# Substitutions in a minibinder against a bacterial cupin

The target is a bacterial cupin.

Target sequence: MLGHNMESRLSYLEMEAGAEIPLHHHPHEQGGILLSGRMELTIGDETRVVEPGALYLIPPNVPHRAVAVGGPAVVLDVFSPVREDYAAMTNRYIPSQQ

Starting binder: MYKEIFELLKKSDLDAFLYEKDGEHYLAVVFEDEDGNEYILDLEVDPDEPMRINLKKLTEDEFFDLLDKYNAEVYFLPN

Predicted structure:
């Protein structure tokens, strides 16, 4: 492992219907993707219900909150990656019709 | 162009992670084809700008716009 890993996805979270991650903030950036269900997601001053496939980014120190609405939700949250050398392990896709 | 990548992304289970390289921040989306080859869609993001994009609800034109907006690259990891 050369300083990155596919395991940098740090939190696979299953939220029961109505479960809330209360408003908070922290000094690291956070990304995530909603895998199933629906989630009312607040980032800063904007609140929006998101659906599966929603990719999001929460900047450092920005308040955020999440609520599973209309049923349970499953979220993959990804926090700051450990290292910058991830791309050294991959080949660039070349869009050549094959 | 990237039409085949768009179609694969729409039908695949998606994974994601954050990483930093050469001072730039990336939000990478990971998915597989039927042969188990992995694709990584690297979105170059501004860590100080919030983002919300539903990847499964993009039209093809919106996907192309997303690639341009985030200076995106696709990486291929063969099985």

All structures, and all effects of substitutions on binding, are computed rather than measured.

## 1. Y2R and E49H

The first mutant replaces binder Y2, in the first helix, and E49, in a loop. Neither has assignable contacts, because the starting design cannot be placed reliably on the target. Predicted affinity is essentially unchanged. The placement stays uncertain, and the starting design remains the parent, the best design so far.

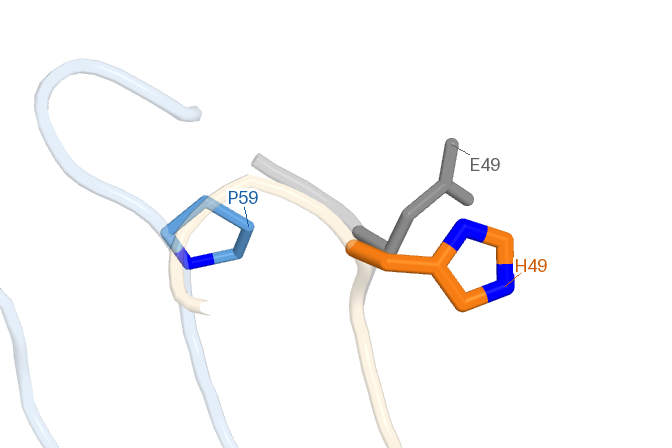
E49H near target P59, with the old side chain in gray, the new one in orange and target residues in blue. Dashes in these pictures mark polar contacts in a single prediction; only those that persist from model to model count as bonds in the text.

## 2. L43F and M51Q

Binder L43, in strand 3, becomes aromatic, and M51, in strand 4, becomes polar. The contacts of both are unknown in this parent. Predicted affinity falls, and the pair is discarded. The mutant also lacks a dependable pose, so neither substitution can be singled out.

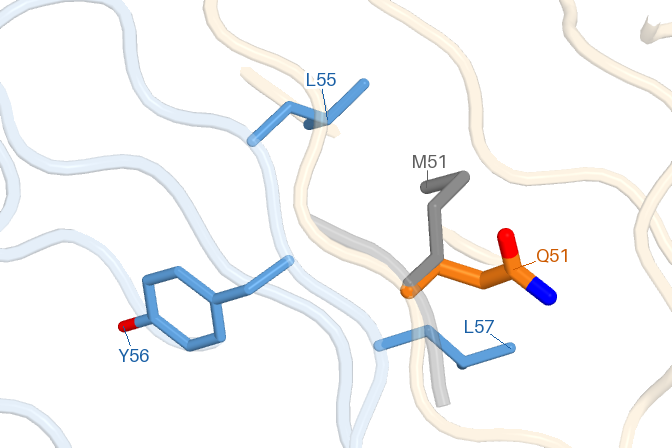
M51Q with target L55, Y56 and L57.

## 3. I5V

This substitution shortens binder I5, a first-helix residue with no established target partner. It is predicted to be neutral. The binding mode is still unresolved, and the parent stays.

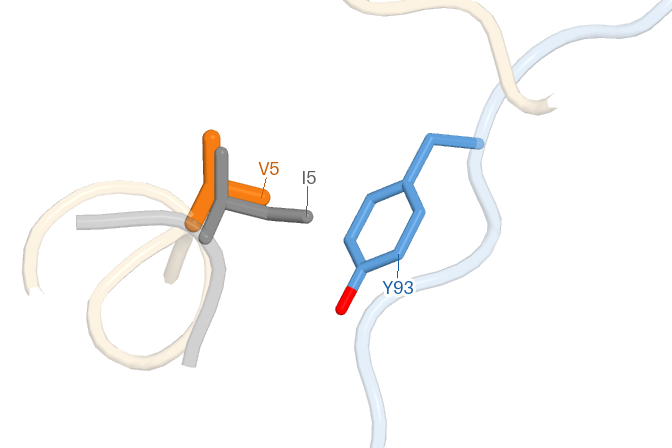
I5V near target Y93.

## 4. D15V

Binder D15, in strand 1 and likewise without defined contacts, gives way to valine. The result is a predicted gain, and the mutant becomes the parent. A credible pose now emerges, with V15 against target L76. Valine suits a strand and probably meets this leucine more readily than a carboxylate, which is costly to remove from water.

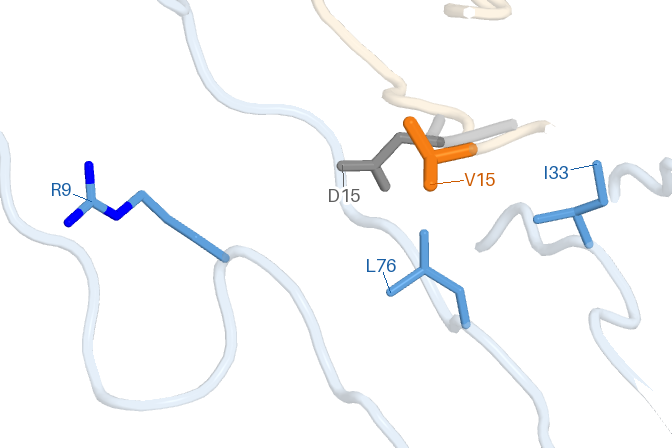
D15V with target R9, I33 and L76.

## 5. L18W

Binder L18, in strand 1, lies against target E29, Q30, L57, V78, F79 and S80. Replacing it with tryptophan is predicted to destabilize the complex, and L18 stays. The mutant can no longer be positioned reliably, perhaps because the indole is too large for the site.

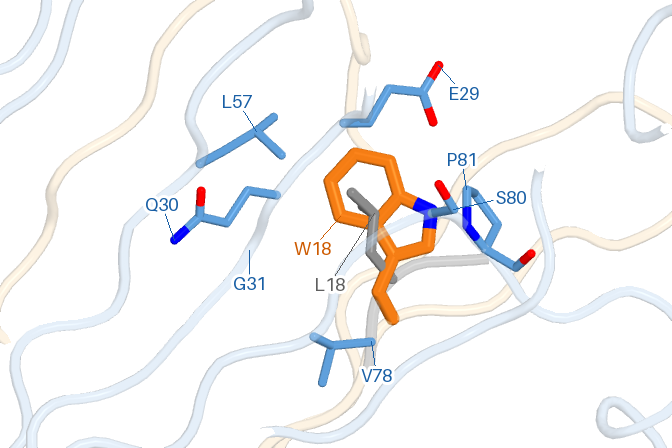
L18W with surrounding target residues, including E29, L57, V78 and S80.

## 6. L18Y

Tyrosine now replaces the same binder leucine, within the same group of target residues. Predicted affinity falls, and the parent is retained. The pose again becomes uncertain, suggesting that a smaller aromatic with a hydroxyl also fits poorly.

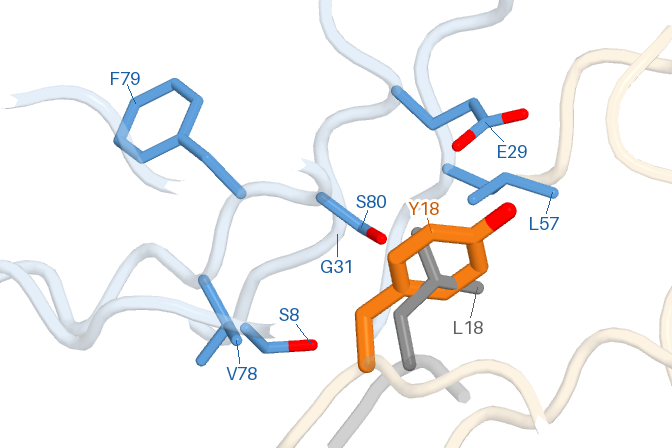
L18Y with nearby target residues, including E29, L57, V78 and F79.

## 7. R52M

Binder R52, in strand 4, forms a salt bridge with target E46 and hydrogen bonds to the backbone of target L41 and E46. It also touches target I43 and R48, whose positive charge is close to its own. Methionine here gives a large predicted gain and is carried forward.

M52 nestles against target L41, I43, E46 and R48, with a backbone hydrogen bond to R48. Nonpolar packing and relief from charge repulsion probably outweigh the lost salt bridge.

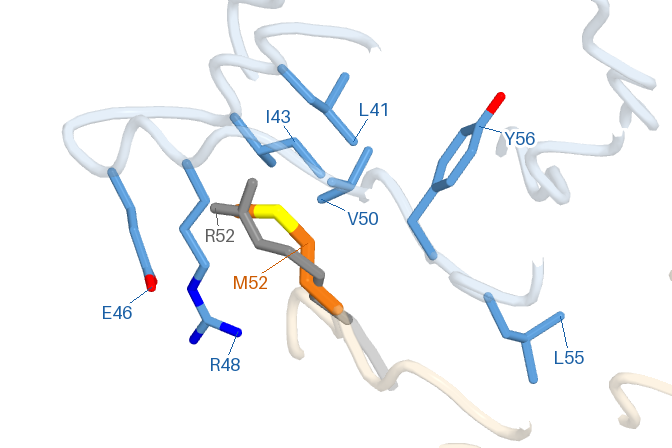
R52M with target residues including L41, I43, E46 and R48.

## 8. F17H

Histidine replaces binder F17, a strand 1 residue resting on target L10. Predicted affinity holds level, and the parent is unchanged. H17 instead touches and hydrogen bonds to target S8, while binder A16 loses contact with target I33. The new polar interaction may offset the lost packing.

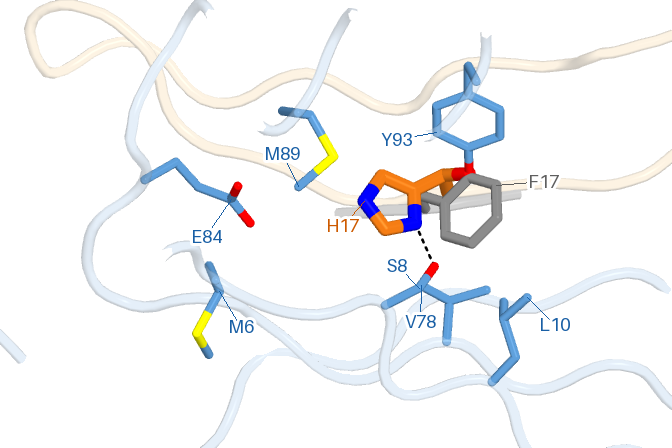
F17H with target residues including S8, L10 and V78.

## 9. L18F

Phenylalanine replaces binder L18, which in this parent contacts target E29, Q30, L57, V78 and S80. The substitution is predicted to be damaging and is dropped. F18 keeps these partners except Q30. Binder P47 reaches target E29, but binder N54 and K56 lose target G53. With all three aromatics disfavored, the site appears to prefer leucine's smaller, branched shape.

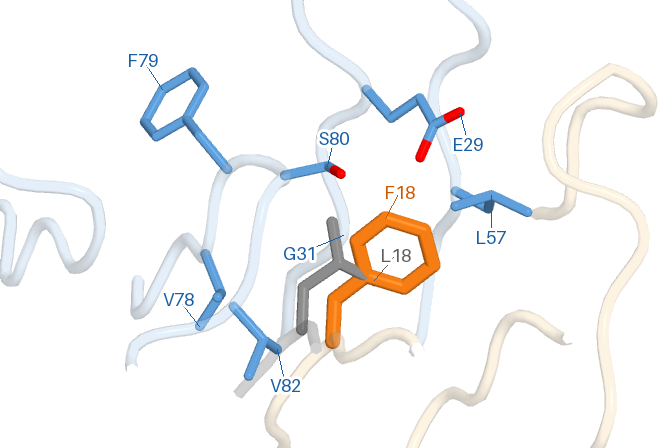
L18F with target residues including E29, L57, V78 and S80.

## 10. N54Q

Binder N54, in strand 4, hydrogen bonds to the backbone of target E51 and P52 and touches target G53 and A54. Lengthening it to glutamine is predicted to be advantageous, making this mutant the parent. Q54 keeps the bond to E51, gives up the other contacts and meets target V50, while binder K56 slips away from target G53. The extra methylene may let it cover the valine while its amide stays bonded.

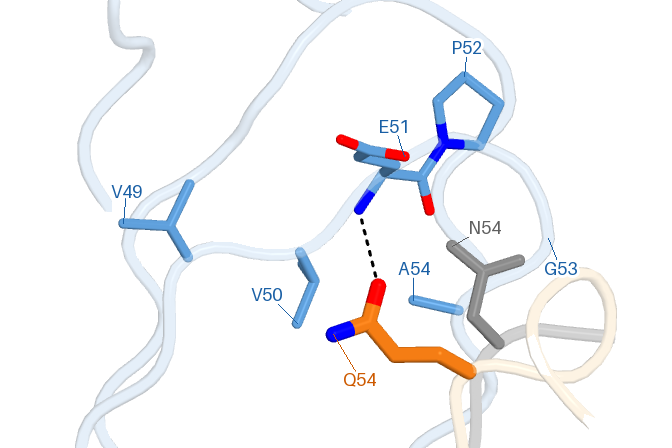
N54Q with target residues including V50, E51, P52 and G53.

## 11. L14R

Binder L14, a loop residue lying against target I33, becomes arginine. Predicted affinity falls sharply, so leucine is kept. R14 still touches I33, and binder Q54 gains target A54, so lost contacts do not explain the result. Placing a charge beside the isoleucine may be costly.

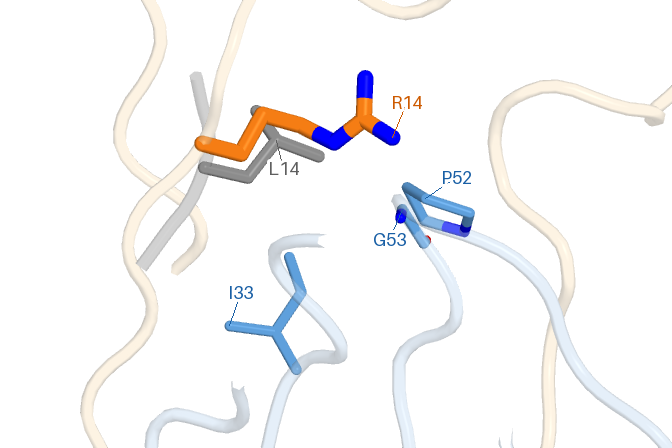
L14R with target I33, P52 and G53.

## 12. L77I

Binder L77, in strand 5, touches target M89 and is exchanged for its isomer. The change is predicted to be tolerated, without displacing the parent. I77 meets target L2 instead, apparently trading one nonpolar contact for another of similar value.

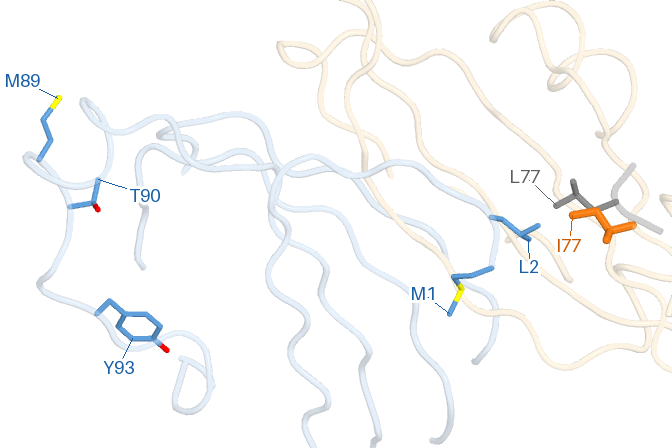
L77I with target residues including L2 and M89.

## 13. L14F and K56H

Two binder loop residues change: L14, which contacts target I33, and K56, which only grazes target P52 and G53. The mutant shows a large predicted loss and is rejected.

F14 touches target I33 and G53, and H56 touches G53 and hydrogen bonds to the backbone of target P52. Binder Q54 adds contacts with target E51 and A54, while binder A16 loses target I33. The rings may crowd this region despite the added contacts, but their separate effects are unknown.

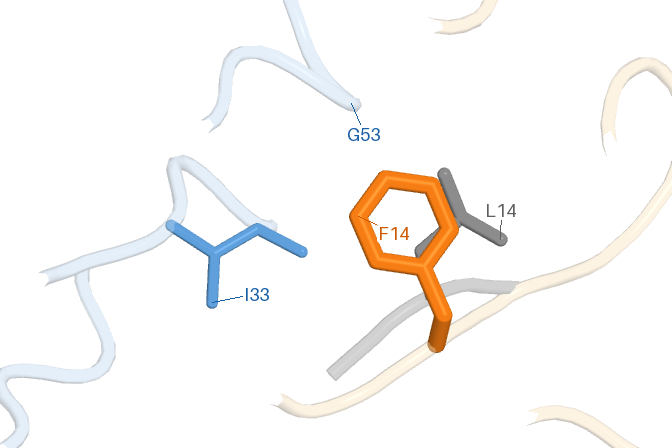
L14F with target I33 and G53.

## 14. F76Q

Glutamine replaces binder F76, a strand 5 residue that just brushes target Y93. Predicted affinity barely moves, and the parent stands. Q76 has no lasting target partner, suggesting that the ring contributes little to the interface.

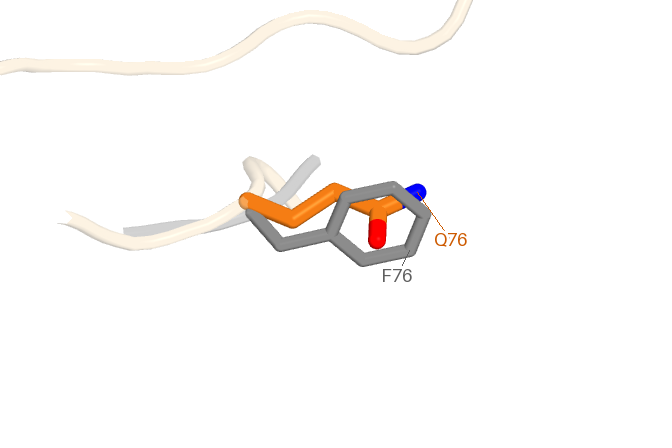
F76Q, with the old binder superposed on the new pose and no target residue near enough to draw.

## 15. M52R and L55F

Binder M52, against target L41, I43, E46 and R48, reverts to arginine, and binder L55 becomes phenylalanine. That loop leucine touches target L55 and makes a backbone-to-backbone hydrogen bond with target G53. The pair is predicted to destabilize the complex strongly and is not kept.

R52 regains its salt bridge with target E46 but again sits near the like charge of target R48. F55 still touches target L55, as binder I53 now does, but the G53 bond is gone. Mutant 7 suggests that the reversion contributes; the effect of L55F is not isolated.

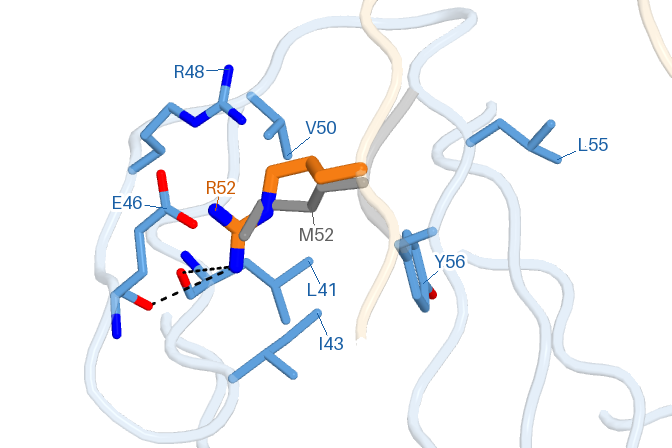
M52R with target residues including L41, I43, E46 and R48.

## 16. L55Y

Binder L55, the partner of target G53 and L55, now changes alone, to tyrosine. A large predicted loss follows, and the parent is retained. No trustworthy pose remains. Together with the bond lost in mutant 15, this suggests that an aromatic ring here disturbs the backbone pairing.

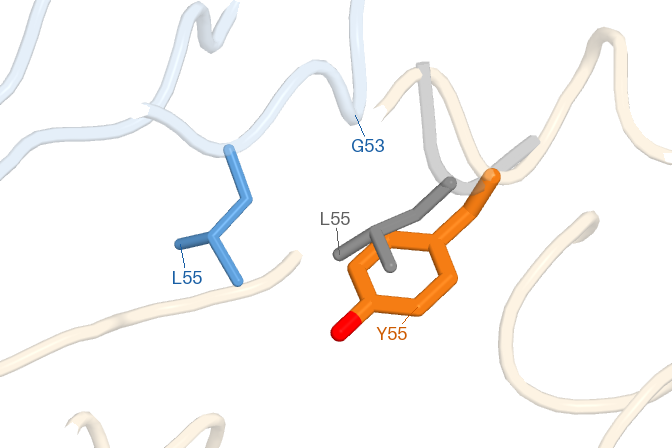
L55Y with target G53 and L55.

## 17. Y75F

This substitution removes the hydroxyl from binder Y75, which contacts target T90 from strand 5. It is predicted to be neutral and is not adopted. F75 makes no persistent target contact, so the T90 interaction seems dispensable.

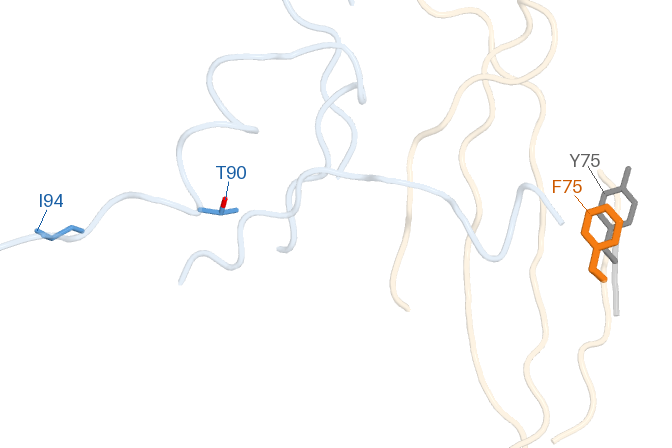
Y75F with target T90 and I94.

## 18. A16P and F17E

Two neighbors in binder strand 1 change together. A16 touches target I33, and F17 in this parent contacts target L10, V78 and Y86. Predicted affinity rises, and both substitutions are carried forward.

P16 lies against target G32, I33, L76 and V78, whereas E17 only skims V78. Binder V29 gains target I33 and binder K56 regains target G53, while binder L18 loses target L57. Proline's ring may fill the nonpolar patch more fully than alanine, but neither substitution is tested alone.

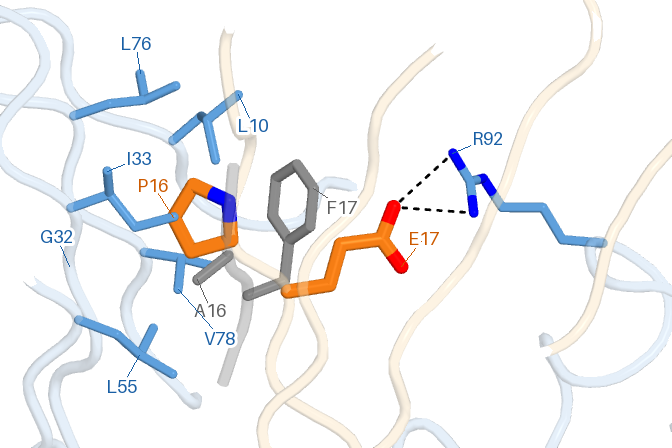
A16P and F17E with target residues including L10, G32, I33, L76 and V78.

## 19. D48N

Asparagine removes the charge of binder D48, a loop residue in marginal contact with target P59. Predicted affinity is about the same, and the parent is kept. N48 only grazes target P59 and P60, so charge probably matters little here.

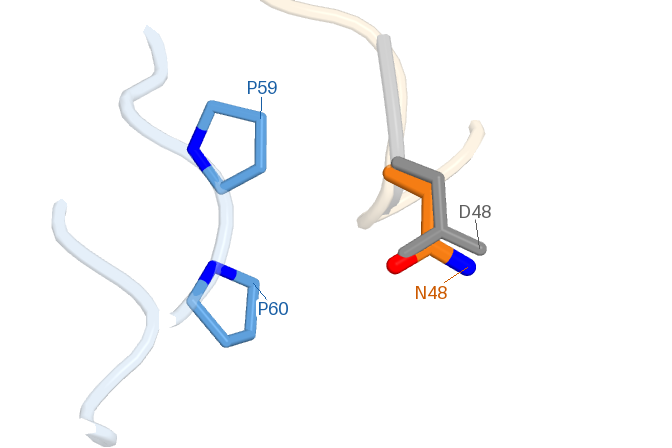
D48N with target P59 and P60.

## The best design and what the target favors

Mutant 18 is the best design, carrying D15V, A16P, F17E, R52M and N54Q. Its predicted affinity is far above that of the start, and its interface is modelled with confidence.

Final binder: MYKEIFELLKKSDLVPELYEKDGEHYLAVVFEDEDGNEYILDLEVDPDEPMMIQLKKLTEDEFFDLLDKYNAEVYFLPN

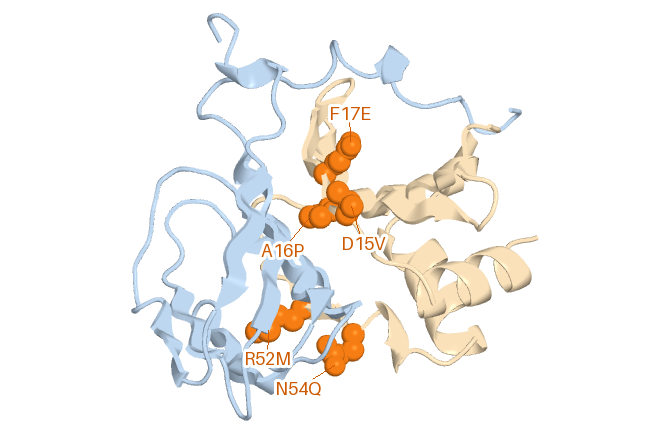
The whole final complex, with the target pale blue, the binder pale orange and side chains that differ from the start as orange spheres.

The predictions favor modestly sized nonpolar side chains on the target's strands. Binder L14 covers target I33, V15 meets target L10 and L76, and L18 fits beside target V78, F79 and S80. Binder P16 adds packing around target I33 and L76, although it is supported only in combination with E17. Binder L27, V29 and V45 extend this surface over target I33, L55 and L57.

Binder M51, I53 and L55 anchor a second region through backbone hydrogen bonds to target L57, L55 and G53, respectively. Alongside them, the predictions favor uncharged methionine at binder 52, between target L41, I43 and R48, and glutamine at binder 54, reaching target V50 and the E51 backbone. Binder H25 hydrogen bonds to target E29 and binder K57 forms a salt bridge with target E51, though neither is varied.

The predictions disfavor arginine at binder 14 or 52, aspartate at 15, aromatics at 18 and tyrosine at 55. Phenylalanine at 14 or 55 is suspect, but appears only in double mutants. The substitutions tried at binder 48 and 75 to 77 make little predicted difference.